Researcher: The target is a carrier domain-containing protein from Caudoviricetes, possibly just one domain of it. The site is a mostly helical surface with adjoining loops, and the binder is a nanobody.

Target sequence: MLHINVVTSAVIQCLHALPTPRLNVNVAPFMAQPDTLVLDMGLDSLDWVEFAMALEDYEGIDCEVPDKLVSELVKQAEAQYLTVQQFCELLAARL

Starting nanobody: EVQLVESGGGLVQAGGSLRLSCAASGFTVSRYVNYWYRQAPGKEREWVAAISTRGSTYYADSVKGRFTISRDNSKNTVYLQMNSLKPEDTAVYYCNVRNLRPFEPSEDYWGQGTQVTVSS

The two are predicted to dock like this:
Amino acid sequence: MLHINVVTSAVIQCLHALPTPRLNVNVAPFMAQPDTLVLDMGLDSLDWVEFAMALEDYEGIDCEVPDKLVSELVKQAEAQYLTVQQFCELLAARL
Amino acid sequence: EVQLVESGGGLVQAGGSLRLSCAASGFTVSRYVNYWYRQAPGKEREWVAAISTRGSTYYADSVKGRFTISRDNSKNTVYLQMNSLKPEDTAVYYCNVRNLRPFEPSEDYWGQGTQVTVSS
């Protein structure tokens, strides 16, 4: 199990770095913060695929991050109105 | 100089198959995430498939089960095998590479595109 501080930093940096325009908006409000609801980021399936691939390449993540794990946790986070921080806690428990 | 060159497009009847190739020079494809996108006339460019640096593959719902992305590192080339083609697949297909790692320079390279036309 990876340290929560490592996972939280990796998640936030990978979310921040996504090269994603959505609709006609890609502004600073899309920057993830720990208290941001995962649902409110408005990320689509490609965004989450790119996030998973970025996380695999992130220095400090030294284990495999399967896309199915990320997609499952994202569905849970959206359904349960979880924050980015709570998403990181779920992810860290599984890595 | 970085270059991506798509090939393999053409005219095919519905139900048919094509294999697209994206030959890269100036960089190593396996160090980047590789994508296929397509754009039909009058529509926005849409994502089709991706292959990660580790070789994991991902697909848009509209092509799952019909299209397969692959990579041959010895040829520095990415492929898109398109089976069971439909007229709706008619588009210019583009290969694209990106560096998704935070704290590294942004790198986003596109090919010129290859036309795929699926007749009914």
């Amino acid at each position: 199990m990876l340290h929560i501080n490592v996972v939280t930093s990796a998640v936030i940096q990978c979310l921040h770095a996504l090269p994603t325009p959505r609709l006609n908006v890609n502004v600073a409000p899309f920057m993830a913060q720990p208290d941001t609801l995962v649902l409110d980021m408005g990320l689509d399936s490609l965004d989450w695929v790119e996030f998973a691939m970025a996380l695999e390449d992130y220095e400090g993540i030294d284990c495999e991050v399967p896309d199915k794990l990320v997609s499952e946790l994202v569905k849970q986070a959206e359904a349960q109105y979880l924050t980015v921080q709570q998403f990181c806690e779920l992810l860290a428990a599984r890595l | 100089e970085v270059q991506l060159v798509e090939s393999g497009g053409g005219l095919v009847q519905a139900g048919g198959s094509l294999r697209l190739s994206c030959a890269a020079s100036g960089f190593t494809v396996s160090r980047y995430v590789n994508y296929w996108y397509r754009q039909a006339p009058g529509k926005e460019r849409e994502w089709v498939a991706a292959i990660s640096t580790r070789g994991s593959t991902y697909y848009a719902d509209s092509v799952k089960g019909r299209f397969t992305i692959s990579r041959d590192n010895s040829k520095n080339t990415v492929y898109l095998q398109m089976n069971s083609l439909k007229p709706e697949d008619t588009a210019v297909y583009y290969c694209n590479v990106r560096n998704l790692r935070p704290f590294e320079p942004s790198e986003d390279y596109w090919g010129q595109g290859t036309q795929v036309t699926v007749s009914s």

Modeller: Numbering runs sequentially along each chain, without an antibody scheme. All structures and effects on binding here come from prediction, not laboratory measurement.

Researcher: With the starting design as the current lead, the first trial puts histidine in place of Tyr35 in CDR1 and glutamate in place of Ser52 in CDR2. What happens?

Modeller: Predicted binding is greatly reduced. Tyr35 hydrogen-bonds to target Glu50 and Ser52 touches target Met53, but the variant has no reliable placement. A new negative charge may be unwelcome on this acidic surface, though either substitution could be responsible.

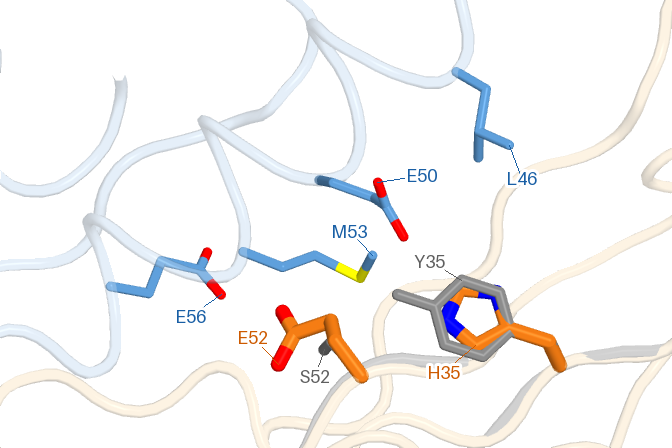
Histidine in place of Tyr35 and glutamate in place of Ser52, overlaid on the earlier pose near target Glu50, Met53 and Glu56, with old side chains gray, new ones orange and target residues blue. Here and below, any dashes link polar atoms that lie close in one sampled model; the text goes by what most predictions agree on, which may be fewer bonds.

Researcher: What about aspartate in place of Pro102, in CDR3?

Modeller: That is predicted to weaken binding. Proline rests against the target's Gln13, Cys14, Ala17 and Tyr58, whereas aspartate makes no lasting contact, and binder Leu100 loses target Ala54. This largely nonpolar patch probably offers a carboxylate nothing to replace its surrounding water.

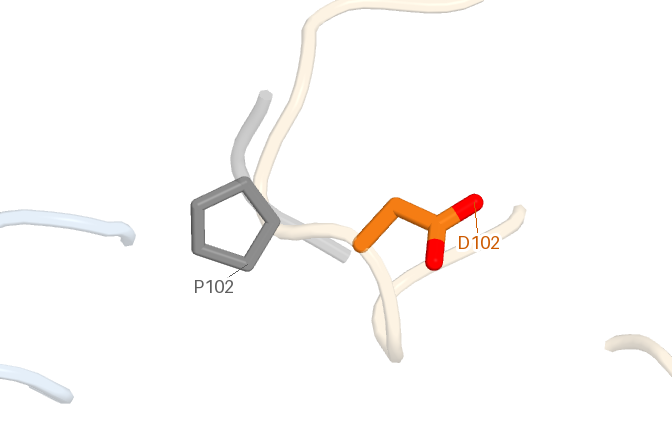
Aspartate in place of Pro102, with the old binder overlaid on the new pose and no target residue near enough to draw.

Researcher: Next come arginine in place of Tyr35 and, in CDR2, histidine in place of Arg54 and glycine in place of Tyr58.

Modeller: The variant ranks far lower, and its pose is uncertain. The original residues meet target Glu50, Glu56 and Glu64, with binder Tyr58 covering Val49 and Met53. Glycine leaves no side chain for that hydrophobic pair, a plausible but unisolated cost.

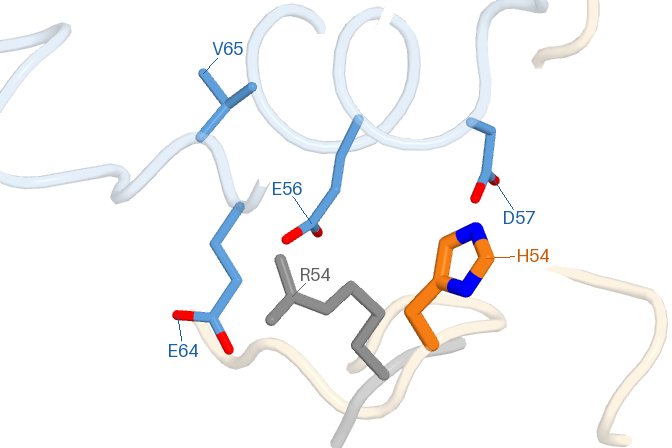
Histidine in place of Arg54, with target Glu56, Asp57, Glu64 and Val65.

Researcher: And isoleucine in place of both Arg54 and CDR3's Leu100, with lysine in place of Arg101?

Modeller: Binding is less likely, by the model. Ile54 keeps target Glu56 but loses Glu64, Ile100 keeps Met53 and Ala54 but loses Glu50, and Lys101 only grazes Asp57, which arginine lies against. Binder Arg98 gains target Pro19, but all three altered positions lose some contact, so the cost may be shared.

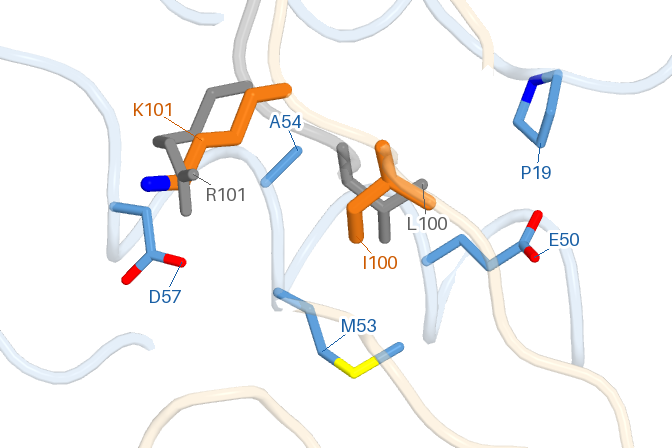
Isoleucine in place of Leu100 and lysine in place of Arg101, with target Glu50, Met53, Ala54 and Asp57.

Researcher: How does CDR2 take valine in place of Ala50 and leucine in place of Tyr58?

Modeller: Predicted binding is reduced. Valine presses on target Met53, which alanine only brushes, but Leu58 loses Met53 and keeps just Val49. Binder Leu100 loses Met53 too. Extra bulk at one position apparently fails to replace the coverage lost around that methionine.

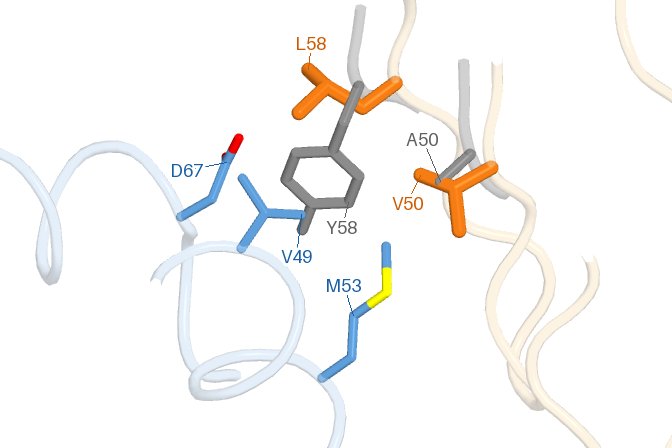
Leucine in place of Tyr58 and valine in place of Ala50, with target Val49, Met53 and Asp67.

Researcher: Suppose the binder has phenylalanine in place of both Tyr58 and Arg101, and glycine in place of Arg98 in CDR3.

Modeller: This is predicted to weaken binding sharply, and no dependable pose emerges. Arg98 forms a salt bridge with target Glu50, and Arg101 lies against Asp57. Removing both positive charges could be costly, while the effect of changing the ring over Val49 and Met53 cannot be separated out.

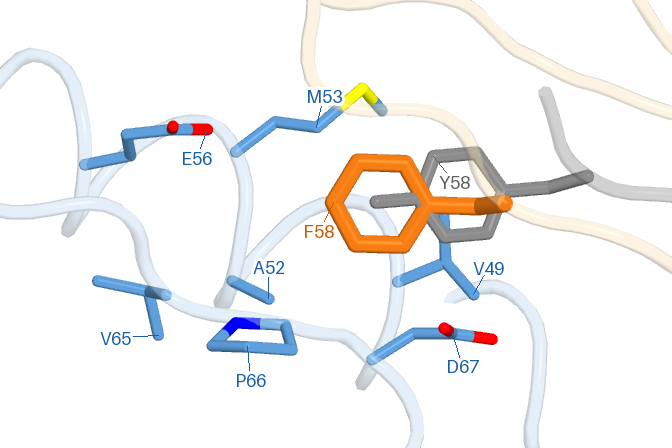
Phenylalanine in place of Tyr58, with target Val49, Ala52, Met53 and Asp67.

Researcher: What of valine in place of Ser52, isoleucine in place of its neighbour Thr53, and methionine in place of Leu100?

Modeller: It ranks much lower, without a trustworthy placement. Ser52 and Leu100 both touch target Met53, and Thr53 hydrogen-bonds to Asp57. Isoleucine's side chain cannot make that bond, which may contribute.

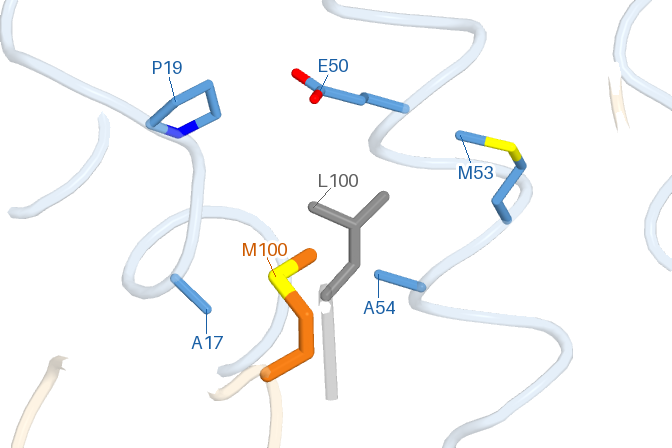
Methionine in place of Leu100, with target Pro19, Glu50, Met53 and Ala54.

Researcher: Does glutamine in place of Ser56, in CDR2, change anything?

Modeller: Predicted binding is essentially unchanged. Serine skims target Glu56, and the longer glutamine also reaches Val65 and Asp67, just as lightly. Binder Arg98 picks up target Pro19. Such glancing contacts seem to add little, and the starting design remains the current lead.

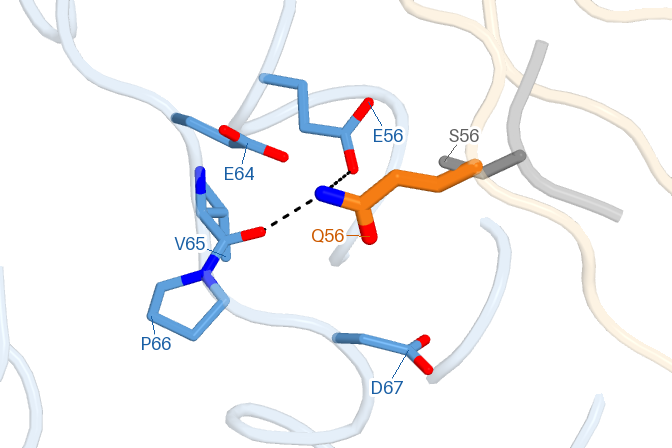
Glutamine in place of Ser56, with target Glu56, Val65 and Asp67.

Researcher: Now phenylalanine in place of Tyr35, together with valine in place of Pro102?

Modeller: The pair is predicted to strengthen binding and becomes the current lead. Phe35 gives up the hydrogen bond to target Glu50 but still touches it and adds Met53. Val102 keeps proline's partners, the target's Gln13, Cys14, Ala17 and Tyr58, while the binder's own Tyr58 gains target Ala52. Better nonpolar packing is a reasonable inference, though neither substitution can be credited alone.

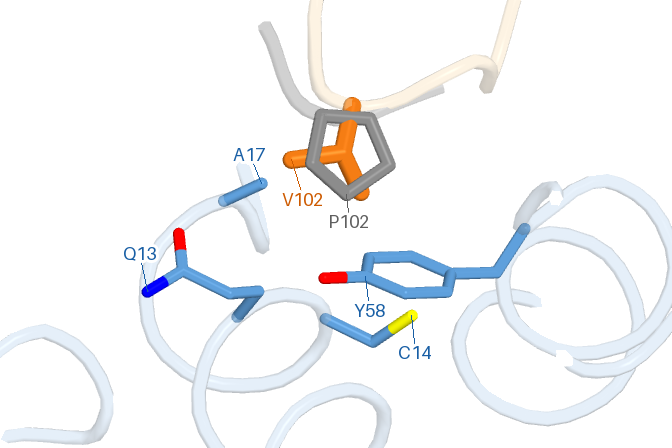
Valine in place of Pro102, with target Gln13, Cys14, Ala17 and Tyr58.

Researcher: On that background, what does tyrosine in place of Arg98 do?

Modeller: The model makes it less likely to bind. The salt bridge to target Glu50 gives way to contact with Pro19. Binder Tyr58 also loses target Ala52, and Arg101 loses Asp57. The charge pair seems worth more than a ring against proline, perhaps because it steadies the surrounding interface.

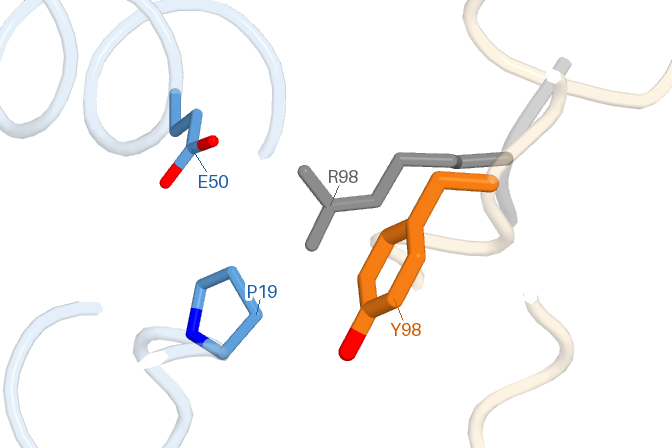
Tyrosine in place of Arg98, with target Pro19 and Glu50.

Researcher: And phenylalanine in place of the binder's Tyr58, by itself?

Modeller: Predicted binding is improved, making this the current lead. The ring keeps target Val49, Ala52, Met53 and Asp67, losing the hydroxyl's hydrogen bond to the Val65 backbone. Binder Phe35 gains target Leu46, and binder Arg54 and Lys64 form salt bridges with Asp57 and Asp67, respectively. Shedding the hydroxyl may let the nanobody settle more closely. It also suggests that the lost arginines explain the earlier trial containing this substitution.

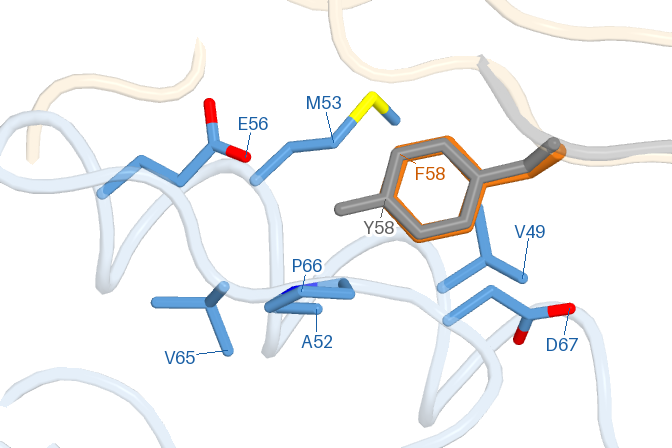
Phenylalanine in place of Tyr58, with target Val49, Ala52, Met53, Val65 and Asp67.

Researcher: Next are aspartate in place of Ser52, tyrosine in place of Thr53 and leucine in place of Phe58.

Modeller: Predicted binding is heavily reduced, and the model cannot settle on a pose. In the current lead, Ser52 hydrogen-bonds to target Glu56, Thr53 to Asp57, and Phe58 covers the hydrophobic patch. Charge repulsion, crowding and loss of the ring are all candidates.

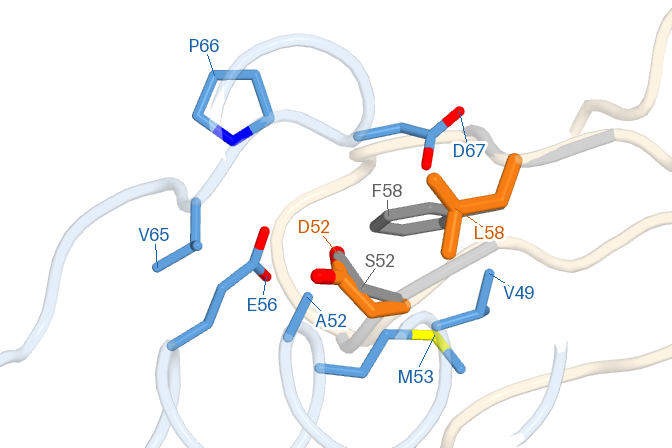
Leucine in place of Phe58 and aspartate in place of Ser52, overlaid on the earlier pose near target Val49, Met53 and Glu56.

Researcher: How about glycine in place of Val33, in CDR1, with tyrosine in place of Ser52?

Modeller: That ranks far lower. Glycine loses valine's contact with target Met53. Tyr52 still touches Met53 but hydrogen-bonds to Asp57 instead of Glu56. Binder Ala50 loses Met53, Thr53 loses its packing against Asp57, and Arg54 trades a bond to the Glu56 backbone for a salt bridge with that residue. The new polar contacts apparently cannot offset the disturbed packing.

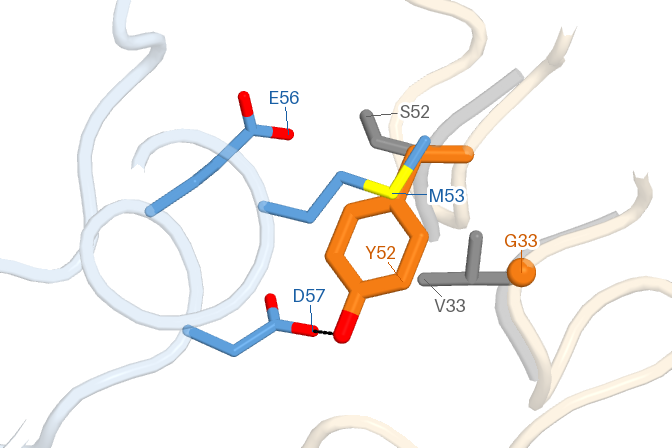
Tyrosine in place of Ser52 and glycine in place of Val33, with target Met53, Glu56 and Asp57.

Researcher: Within CDR2, what about asparagine in place of Ile51, serine in place of Thr53 and leucine in place of Phe58?

Modeller: By the model, it is much less likely to bind, and its placement is unreliable. Ile51 scarcely reaches target Met53, but this position usually supports the nanobody's core, so a polar replacement might unsettle the loop. Thr53's fit against Asp57 and Phe58's hydrophobic contacts are also at stake.

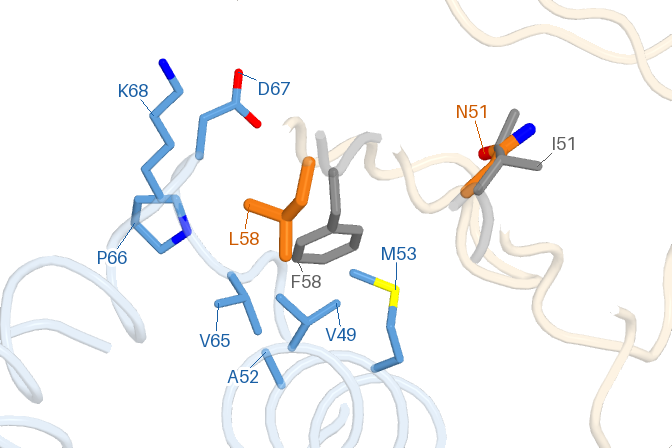
Leucine in place of Phe58 and asparagine in place of Ile51, with target Val49, Ala52, Met53 and Asp67.

Researcher: Then glutamine in place of Ser52, lysine in place of Phe58 and valine in place of Leu100?

Modeller: These are predicted to weaken binding greatly, leaving no credible pose. All three original residues touch target Met53. A larger side chain, a charged one and a shorter one could each disturb the fit around it.

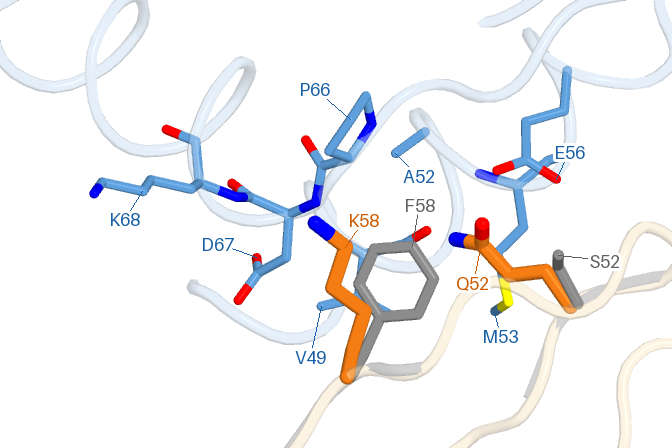
Lysine in place of Phe58 and glutamine in place of Ser52, overlaid on the earlier pose near target Val49, Met53 and Glu56.

Researcher: What follows from phenylalanine in place of Val29 in CDR1, lysine in place of Arg54, and glutamate in place of Asp108 in CDR3?

Modeller: The variant ranks higher and becomes the current lead. Lys54 retains arginine's contacts with target Glu56, Asp62, Cys63 and Glu64 and its salt bridges to Asp57 and Asp62, but loses its hydrogen bonds to the target backbone. Positions 29 and 108 have no persistent target contact before or after, so the contacts do not explain the gain.

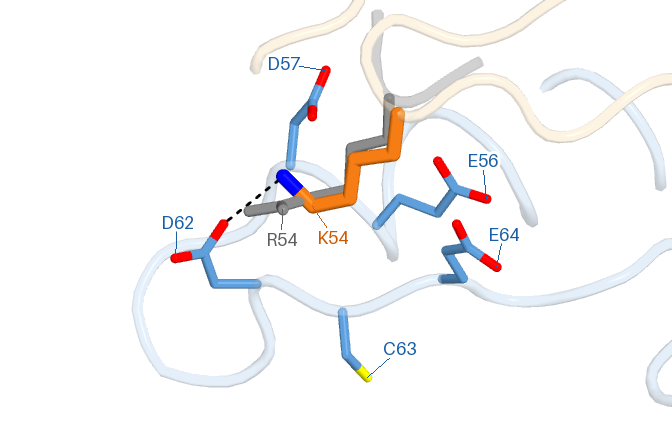
Lysine in place of Arg54, with target Glu56, Asp57, Asp62, Cys63 and Glu64.

Researcher: And methionine in place of Phe58?

Modeller: Predicted binding is sharply reduced. Methionine touches the same target residues, Val49, Ala52, Met53 and Asp67, yet binder Phe35 loses Met53 and Lys54 loses its salt bridge to Asp57. A flat, rigid ring may brace the interface in a way a flexible chain cannot.

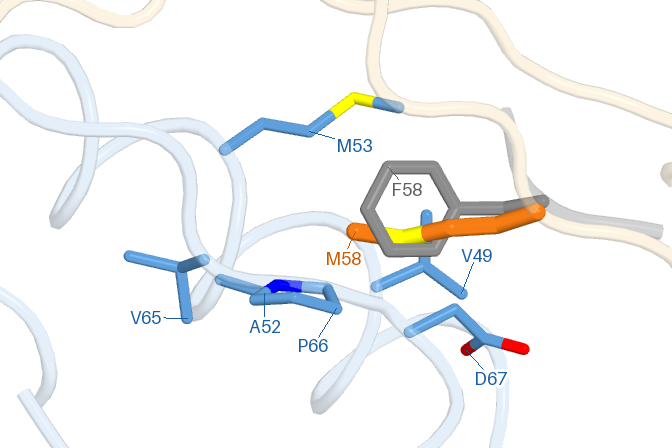
Methionine in place of Phe58, with target Val49, Ala52, Met53 and Asp67.

Researcher: Which design is best overall?

Modeller: The one carrying Phe29, Phe35, Lys54, Phe58, Val102 and Glu108. It ranks far above the start, with a confidently predicted interface.

Final sequence: EVQLVESGGGLVQAGGSLRLSCAASGFTFSRYVNFWYRQAPGKEREWVAAISTKGSTFYADSVKGRFTISRDNSKNTVYLQMNSLKPEDTAVYYCNVRNLRVFEPSEEYWGQGTQVTVSS

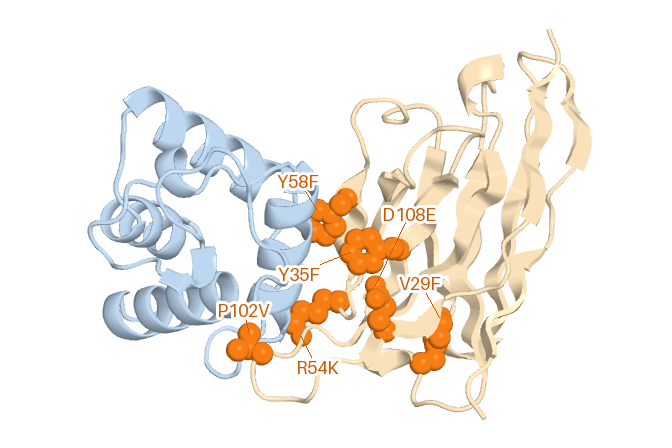
The whole final complex, with the target pale blue, the binder pale orange and side chains that differ from the start as orange spheres.

Researcher: So what does this target want from a binder?

Modeller: The predictions favor nonpolar coverage of target Met53 and nearby Leu46, Val49, Ala52 and Ala54, supplied by binder Val33, Phe35, Ala50, Phe58, Leu100 and framework Trp47. Phenylalanine at 58 has the clearest support, outranking both tyrosine and methionine in single substitutions. At the patch around target Gln13 and Tyr58, they favor a compact nonpolar residue at 102, beside binder Phe103.

For the acidic residues, they favor positive charges and small hydrogen-bond donors: binder Arg98 for Glu50, Lys54 for Asp57 and Asp62, Arg101 beside Asp57, Ser52 and Ser56 for Glu56, and Thr53 for Asp57.

They argue against aspartate at 102, losing the charge at 98, and giving up the ring at 58. Larger or acidic residues at 52 and replacements for Thr53 also look unfavorable, though those appear only alongside other substitutions.